Refining an antibody Fv against Endonuclease III

The target is Endonuclease III from Actinomycetes, possibly a single domain of it.

Target sequence: MAEIVEDRYKGDLRRLAIEAGRDPEKAAKLLREFPGIGPTGVDIFCREAQAIWPWLRPYVDDQVKKGAERLGLTSDTEKLASQVPEKDLARLTAALVRVARDKKLAEHLKAA

Starting design: VH: EVQLVESGGGLVQPGGSLRLSCAASGFTIDDYSMSWVRQAPGKGLEWVSVIDDGGDTDYADSVKGRFTISRHNSKNTLYLQMNSLRAEDTAVYYCARPKAHRGVWGQGTTVTVSS VL: DIVMTQSPSFLSASVGDRVTITCRASQGIYGNRLAWYQQKPGKAPKLLIYAASKLQSGVPSRFSGSGSGTEFTLTISSLQPEDFATYYCQQYSSYYNWTFGQGTKLEIK

In silico complex, binder last:
């Protein structure tokens, strides 16, 4: 993925944003054109990229929702995203994915 | 309580300049994207400009090169510098924190461009 | 730009009527990021519905939204006197380039 993406965009992913017209669906389509990038790969990319690309926000995929539900939080995208400033949304979603993948972490946090 | 209060509107001649201000309270403006939206008399809503939390900006084609969005973080205030004003820029200008169920709009400030 | 087209542009109705307003997009709306606003003369727009179908806090339950893709509907199940206003749909799937429908003016018959 990185080599092909770097070759196409000369190591500047802002070119991907421009080609997509800052449109999340077009960006997902462009990412899906790379070998080995499926829906999960798009989610991983966009979850992180929303830190610097506000046009992807709020990016809340099924793994993030699973993590939220494990903590007894809302799985409504807009309500969940409103819990933090926009600039912190990528960190929130990364944390919730860790909760979705780690039952011990979820149990520890719920004990609070 | 989250609030946005616009000011700086008024009467200006074609070709003139005006700076609109939007004072924010209840949140820190550099943590969010902020927008200007305008409404000409008797017309619908038109997006004008946005500044994101990283400082990147964008503009409607009708105002590119003439309008500049900015903010002053210590004053928690959003600005719209409007240069080379035209009659078609006459509108109520709203400041907005965009997005969905937490979207907040100010009350608007009126700009009239007339000879 | 995603062009948003509302239907009808004008609607005359009586208190108690059921009203439906349609909004069509020139292309699919990502994530159902569509909002409905109410605006009264001299006032800022007020958010009614977000994410196509979710009711904003404090908005009466007689308001509802539905739809996906390119076609969306706002319904008022029983009009009240305070509901006479202009209604706008807005797509926010394009974060930097919102577009609004042209508006539907709802008047008392």
């Amino acid at each position: 993925m990185a080599e092909i993406v770097e070759d196409r965009y000369k190591g500047d992913l802002r070119r991907l944003a421009i080609e997509a017209g800052r449109d999340p669906e077009k960006a997902a389509k462009l990412l899906r054109e790379f070998p080995g990038i499926g829906p999960t790969g798009v989610d991983i990319f966009c979850r992180e990229a929303q830190a610097i690309w506000p046009w992807l926000r709020p990016y809340v995929d099924d793994q993030v929702k699973k993590g939220a539900e494990r903590l007894g939080l809302t799985s409504d995208t807009e309500k969940l995203a409103s819990q933090v400033p926009e600039k912190d949304l990528a960190r929130l979603t990364a944390a919730l994915v860790r909760v979705a993948r780690d039952k011990k972490l979820a149990e520890h946090l719920k004990a609070a | 309580e989250v609030q946005l209060v616009e000011s700086g509107g008024g009467l200006v001649q074609p070709g003139g300049s005006l700076r609109l201000s939007c004072a924010a309270s209840g949140f820190t403006i550099d943590d969010y994207s902020m927008s200007w939206v305008r409404q000409a008399p008797g017309k619908g809503l038109e997006w004008v400009s946005v500044i994101d939390d990283g400082g990147d900006t964008d503009y409607a084609d009708s105002v590119k090169g003439r309008f500049t969005i900015s903010r002053h973080n210590s004053k928690n205030t959003l600005y719209l510098q409007m240069n080379s004003l035209r009659a078609e820029d006459t509108a109520v200008y709203y400041c907005a924190r965009p997005k969905a169920h937490r979207g907040v709009w100010g009350q608007g400030t009126t700009v009239t461009v007339s000879s | 730009d995603i062009v948003m087209t509302q239907s009808p542009s004008f609607l005359s109705a009586s208190v108690g009527d059921r009203v439906t307003i349609t909004c069509r997009a020139s292309q699919g709306i990502y994530g159902n990021r569509l909002a409905w606003y109410q605006q009264k003369p001299g006032k800022a727009p007020k958010l009614l519905i977000y994410a196509a179908s979710k009711l904003q806090s404090g908005v009466p339950s007689r308001f509802s939204g539905s739809g996906s893709g390119t076609e969306f509907t706002l319904t008022i199940s029983s009009l009240q006197p305070e509901d006479f206003a202009t209604y706008y749909c807005q797509q926010y799937s394009s974060y930097y380039n919102w577009t609004f429908g042209q508006g539907t003016k709802l008047e008392i018959k």

The starting Fv has no reliably predicted position on the target. Every structure and outcome here is computed rather than measured. Binder residues are labelled VH or VL and numbered sequentially along each chain.

Design 1. VH serine 33 goes to glycine in CDR-H1, and VH arginine 102 to glutamate in CDR-H3; neither has dependable contacts beforehand. The binder with these swaps is predicted to outbind the start and becomes the working design. The VH Gly33 backbone hydrogen-bonds to target Glu86, while VH Glu102 grazes target Ser82. Either swap could be responsible.

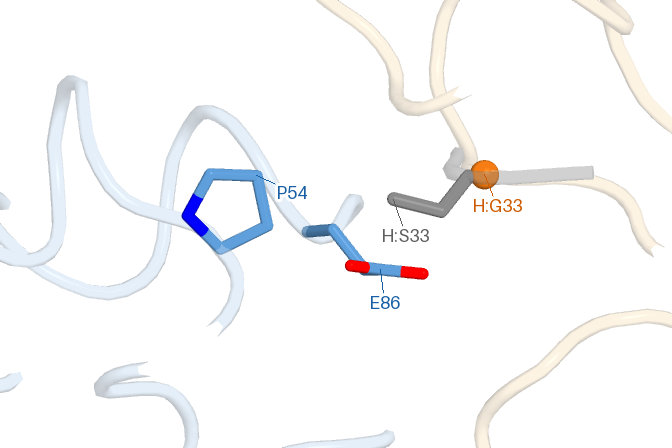
VH serine 33 to glycine near target Pro54 and Glu86, with the old side chain gray, the new orange and target residues blue. Only one of the repeated predictions is pictured each time, with dashes for its possible hydrogen bonds; only those that persist from model to model count as bonds in the text.

Design 2. VH lysine 99 (CDR-H3), which rests against target Glu86, goes to arginine. VL arginine 33 (CDR-L1), hydrogen-bonded to the target's Pro58 backbone, goes to serine. Following these swaps, the complex shows unchanged predicted binding, so neither is kept. VH Arg99 bonds to the target's Arg57 backbone while VL Ser33 makes no lasting contact, perhaps an even trade.

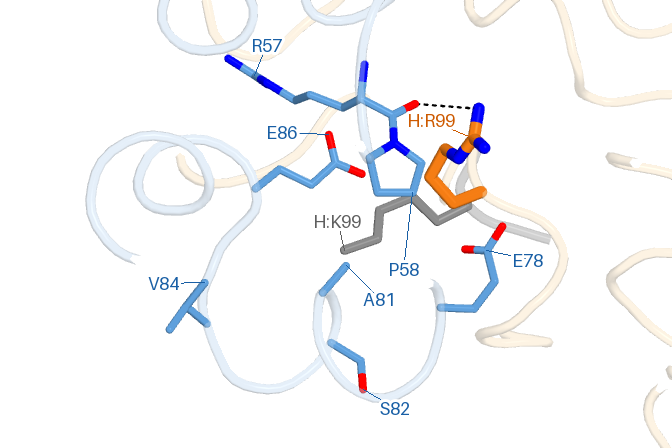
VH lysine 99 to arginine, with target Arg57, Glu78 and Glu86.

Design 3. VH glycine 33, whose backbone bonds to target Glu86, returns to serine, and VH glycine 54 (CDR-H2), without stable contacts, goes to leucine. This variant's affinity is estimated to be higher than the working design's, and both swaps carry forward. VH Ser33 keeps the backbone bond and adds a side-chain bond to Glu86. VH Leu54 covers target Ile52 and Pro54, a plausible hydrophobic gain.

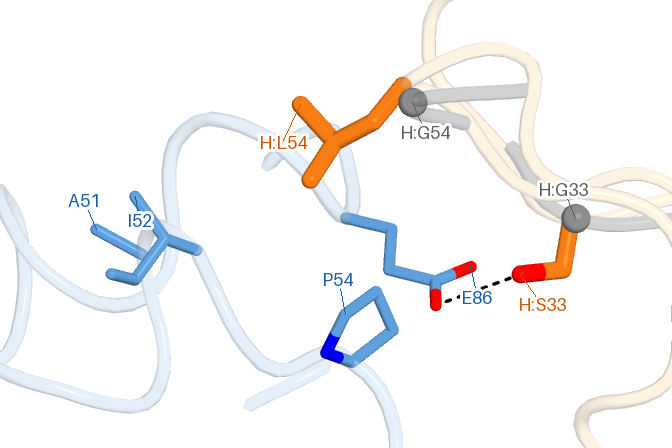
VH glycine 33 to serine and glycine 54 to leucine, with target Ile52, Pro54 and Glu86.

Design 4. VH leucine 54, lying on target Ile52 and Pro54, goes to glutamate. VL framework tyrosine 50, which hydrogen-bonds to target Asp76 and leans on Glu78, goes to arginine. Under these swaps, computed affinity hardly moves, and the working design stays. VL Arg50 forms salt bridges with both acids but sits near the like-charged target Lys79, while VH Glu54 only brushes target Arg57. Gains and losses may cancel.

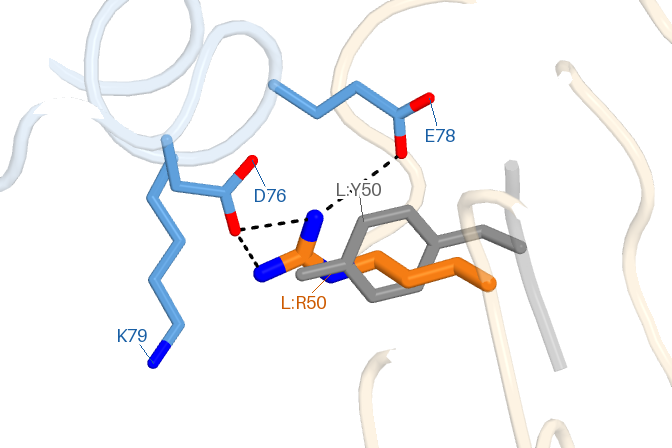
VL tyrosine 50 to arginine, with target Asp76, Glu78 and Lys79.

Design 5. VH lysine 99, against target Glu86, again goes to arginine, and VL tyrosine 30 (CDR-L1), against target Pro24 and Glu25, goes to isoleucine. In silico, this variant's affinity is on par with the working design, which stands. VH Arg99 still meets Glu86 and VL Ile30 retains only Glu25, suggesting that the Pro24 contact is dispensable.

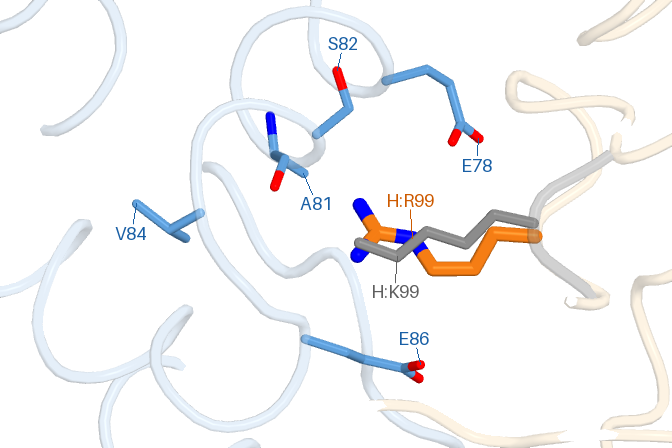
VH lysine 99 to arginine, with target Glu78, Ser82 and Glu86.

Design 6. VH tyrosine 32 (CDR-H1), packed against target Pro85 and Glu86, goes to phenylalanine. VL lysine 54 (CDR-L2), salt-bridged to target Asp76, goes to arginine. The binder with these swaps is predicted to underperform the working design badly, and both are dropped. It has no reliable placement, so contacts cannot show which conservative-looking swap does the damage.

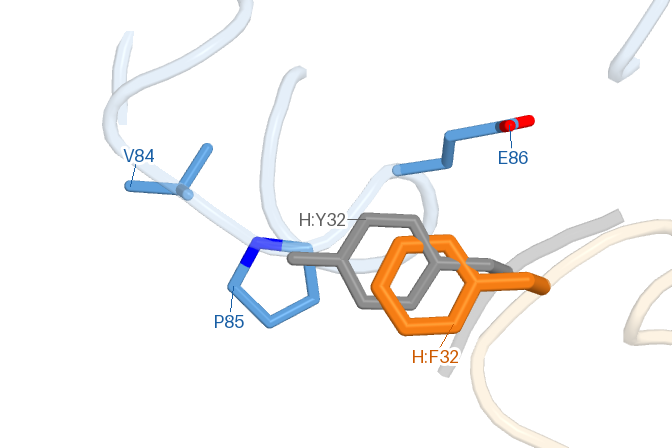
VH tyrosine 32 to phenylalanine, with target Val84, Pro85 and Glu86.

Design 7. VH aspartate 53 (CDR-H2) goes to alanine. The aspartate forms a salt bridge with target Arg57 and touches Lys87, though it also lies near the acidic Glu86. Following this swap, the modelled complex shows severely impaired binding, so aspartate stays. The Fv no longer docks convincingly, suggesting that this carboxylate anchors it despite the nearby like charge.

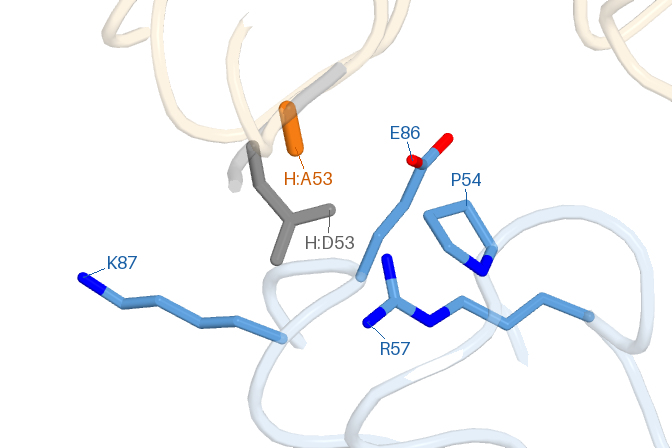
VH aspartate 53 to alanine, with target Arg57, Glu86 and Lys87.

Design 8. VH tyrosine 32, against target Pro85 and Glu86, goes to methionine. This variant's affinity is estimated to be lower than the working design's, and it is set aside. VH Met32 keeps only Glu86, and neighbouring VH Asp31 and Ser33 lose their hydrogen bonds to target Lys87 and Glu86. Tyrosine probably helps hold the loop in register.

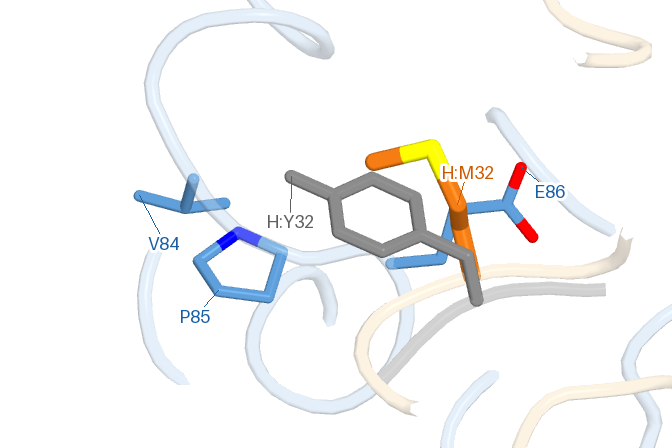
VH tyrosine 32 to methionine, with target Val84, Pro85 and Glu86.

Design 9. VH aspartate 53, paired with target Arg57, goes to glutamate, and VH glutamate 102, skimming target Ser82, goes to glycine. Under these swaps, predicted affinity moves sharply downward, and neither is kept. No dependable pose remains. The longer acid may misplace its charge, but glycine could also loosen CDR-H3.

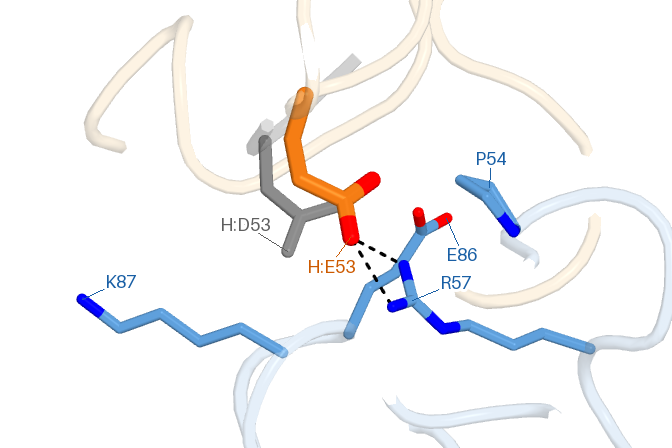
VH aspartate 53 to glutamate, with target Arg57, Glu86 and Lys87.

Design 10. VL tyrosine 50, bonded to target Asp76 and resting on Glu78, goes to histidine. In silico, affinity declines relative to the working design, so tyrosine remains. VL His50 still touches Glu78 but loses the Asp76 bond, probably because it lacks the reach of tyrosine or arginine.

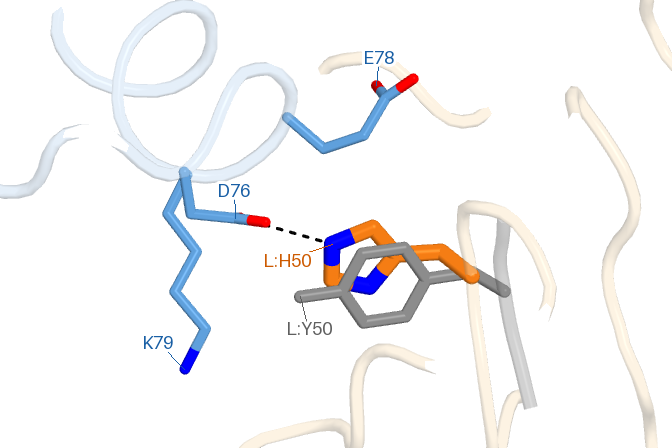
VL tyrosine 50 to histidine, with target Asp76, Glu78 and Lys79.

Design 11. In CDR-L3, VL serine 93, which just reaches target Pro24, goes to lysine, and VL serine 94, without persistent contacts, goes to asparagine. The binder with these swaps is predicted to outbind the working design and replaces it. VL Lys93 forms a salt bridge with target Asp23. VL Asn94 bonds to the target's Arg22 backbone and rests on Trp55. The longer polar side chains seem to span a gap, though their contributions cannot be separated.

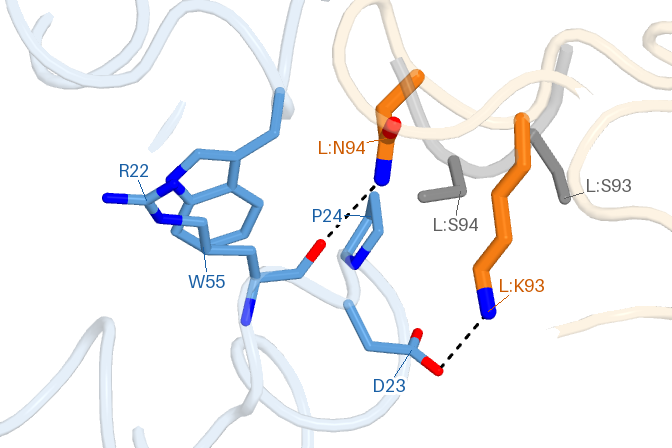
VL serine 93 to lysine and serine 94 to asparagine, with target Arg22, Asp23, Pro24 and Trp55.

Design 12. VH alanine 100 (CDR-H3), which has no steady hold on the target, goes to proline. Following this swap, the complex shows improved predicted binding, and proline carries forward. It makes no lasting contact either, but VL Arg33 shifts from the target's Pro58 backbone to that of Trp55 and Leu56, and VL Lys54 gains a salt bridge with target Glu78. Proline restricts backbone motion, so it may help by stiffening the loop.

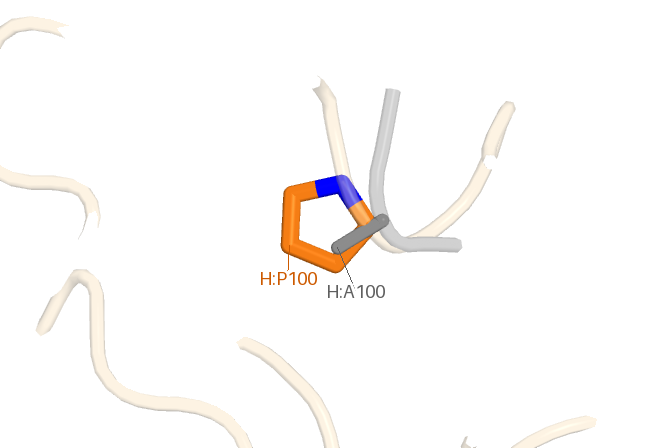
VH alanine 100 to proline, with no target residue close enough to draw.

Design 13. VH tyrosine 32, against target Pro85 and Glu86, goes to phenylalanine. VL tyrosine 95 (CDR-L3), which lies on target Arg57 and Pro58 and bonds to the Arg57 backbone, goes to histidine. This variant's affinity is estimated to be far below the working design's, and it is discarded. VH Phe32 loses Pro85, while VL His95 moves to bond with target Glu86 and the Pro54 backbone. Both designs containing Phe32 fare badly, hinting that the hydroxyl matters, but neither isolates it.

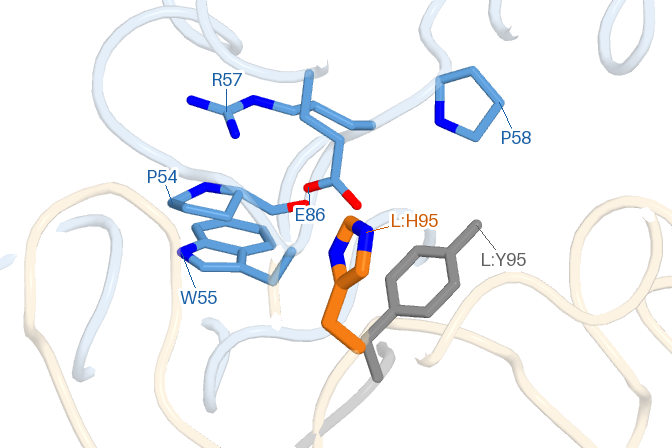
VL tyrosine 95 to histidine, with target Pro54, Arg57, Pro58 and Glu86.

Design 14. VH serine 33, hydrogen-bonded to target Glu86, goes to tyrosine, and VL glycine 28 (CDR-L1), grazing target Glu25, goes to tryptophan. Under these swaps, computed affinity falls steeply, and both are dropped. VL Trp28 still only grazes Glu25. VH Tyr33 bonds to the target's Pro54 backbone but gives up the Glu86 bonds, and VH Asp31 loses its backbone bond to target Lys87. The ring may push CDR-H1 out of place.

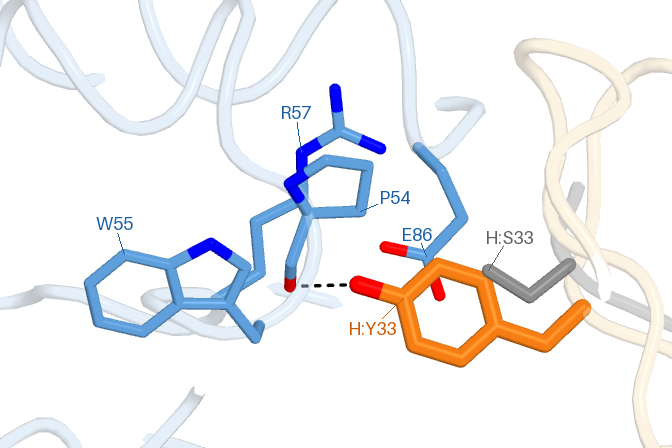
VH serine 33 to tyrosine, with target Pro54, Arg57 and Glu86.

Design 15. VH lysine 99, now touching target Arg57 and salt-bridged to Glu86, goes to asparagine. In silico, affinity improves over the working design, and the swap is kept. VH Asn99 bonds to the target's Glu78 backbone, and VL Arg33 returns to target Pro58. A short, neutral side chain may fit better beside the positive Arg57 than lysine or arginine does, even at the cost of a salt bridge.

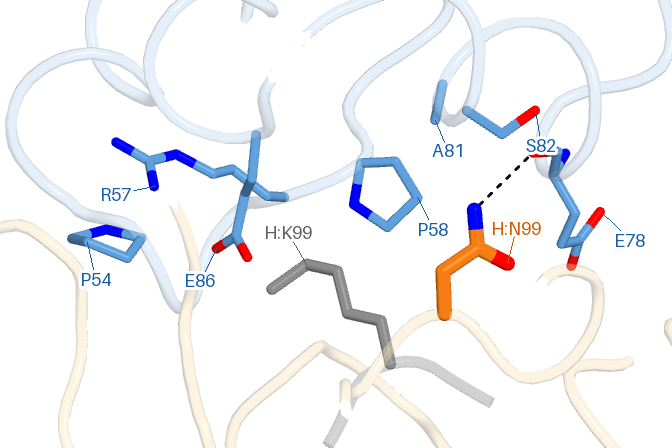
VH lysine 99 to asparagine, with target Arg57, Glu78 and Glu86.

Design 15 is the best overall, with a confidently modelled interface and far better predicted binding than the start. It differs from the start by VH Leu54, Asn99, Pro100 and Glu102, and VL Lys93 and Asn94.

Final design: VH: EVQLVESGGGLVQPGGSLRLSCAASGFTIDDYSMSWVRQAPGKGLEWVSVIDDLGDTDYADSVKGRFTISRHNSKNTLYLQMNSLRAEDTAVYYCARPNPHEGVWGQGTTVTVSS VL: DIVMTQSPSFLSASVGDRVTITCRASQGIYGNRLAWYQQKPGKAPKLLIYAASKLQSGVPSRFSGSGSGTEFTLTISSLQPEDFATYYCQQYKNYYNWTFGQGTKLEIK

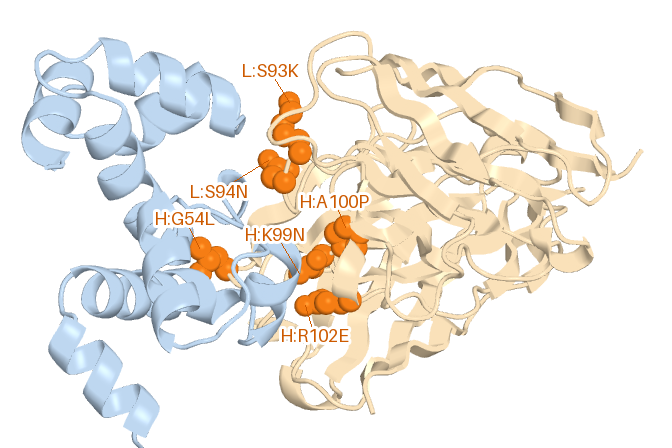
The final complex, with the target pale blue, the binder pale orange and side chains that differ from the start as orange spheres.

The predictions favor a binder that grips the target's Pro85 to Lys87 stretch with CDR-H1, using tyrosine at VH 32 and a small residue, serine in the best design, at VH 33. They favor aspartate at VH 53 facing target Arg57, and leucine at VH 54 suits the hydrophobic patch at target Ile52 and Pro54. CDR-H3 does best with a short polar residue at VH 99 and proline at VH 100. Target Asp76 appears to want a far-reaching hydrogen-bond donor at VL 50. In CDR-L3, the favored set is lysine at VL 93 for target Asp23, asparagine at VL 94 by target Trp55, and tyrosine at VL 95 over target Arg57 and Pro58.

The predictions argue against removing the VH 53 carboxylate, replacing VH Tyr32, or shortening VL Tyr50 to histidine. Bulk at VH 33 and a longer acid at VH 53 are also suspect, although each is tested only alongside another swap.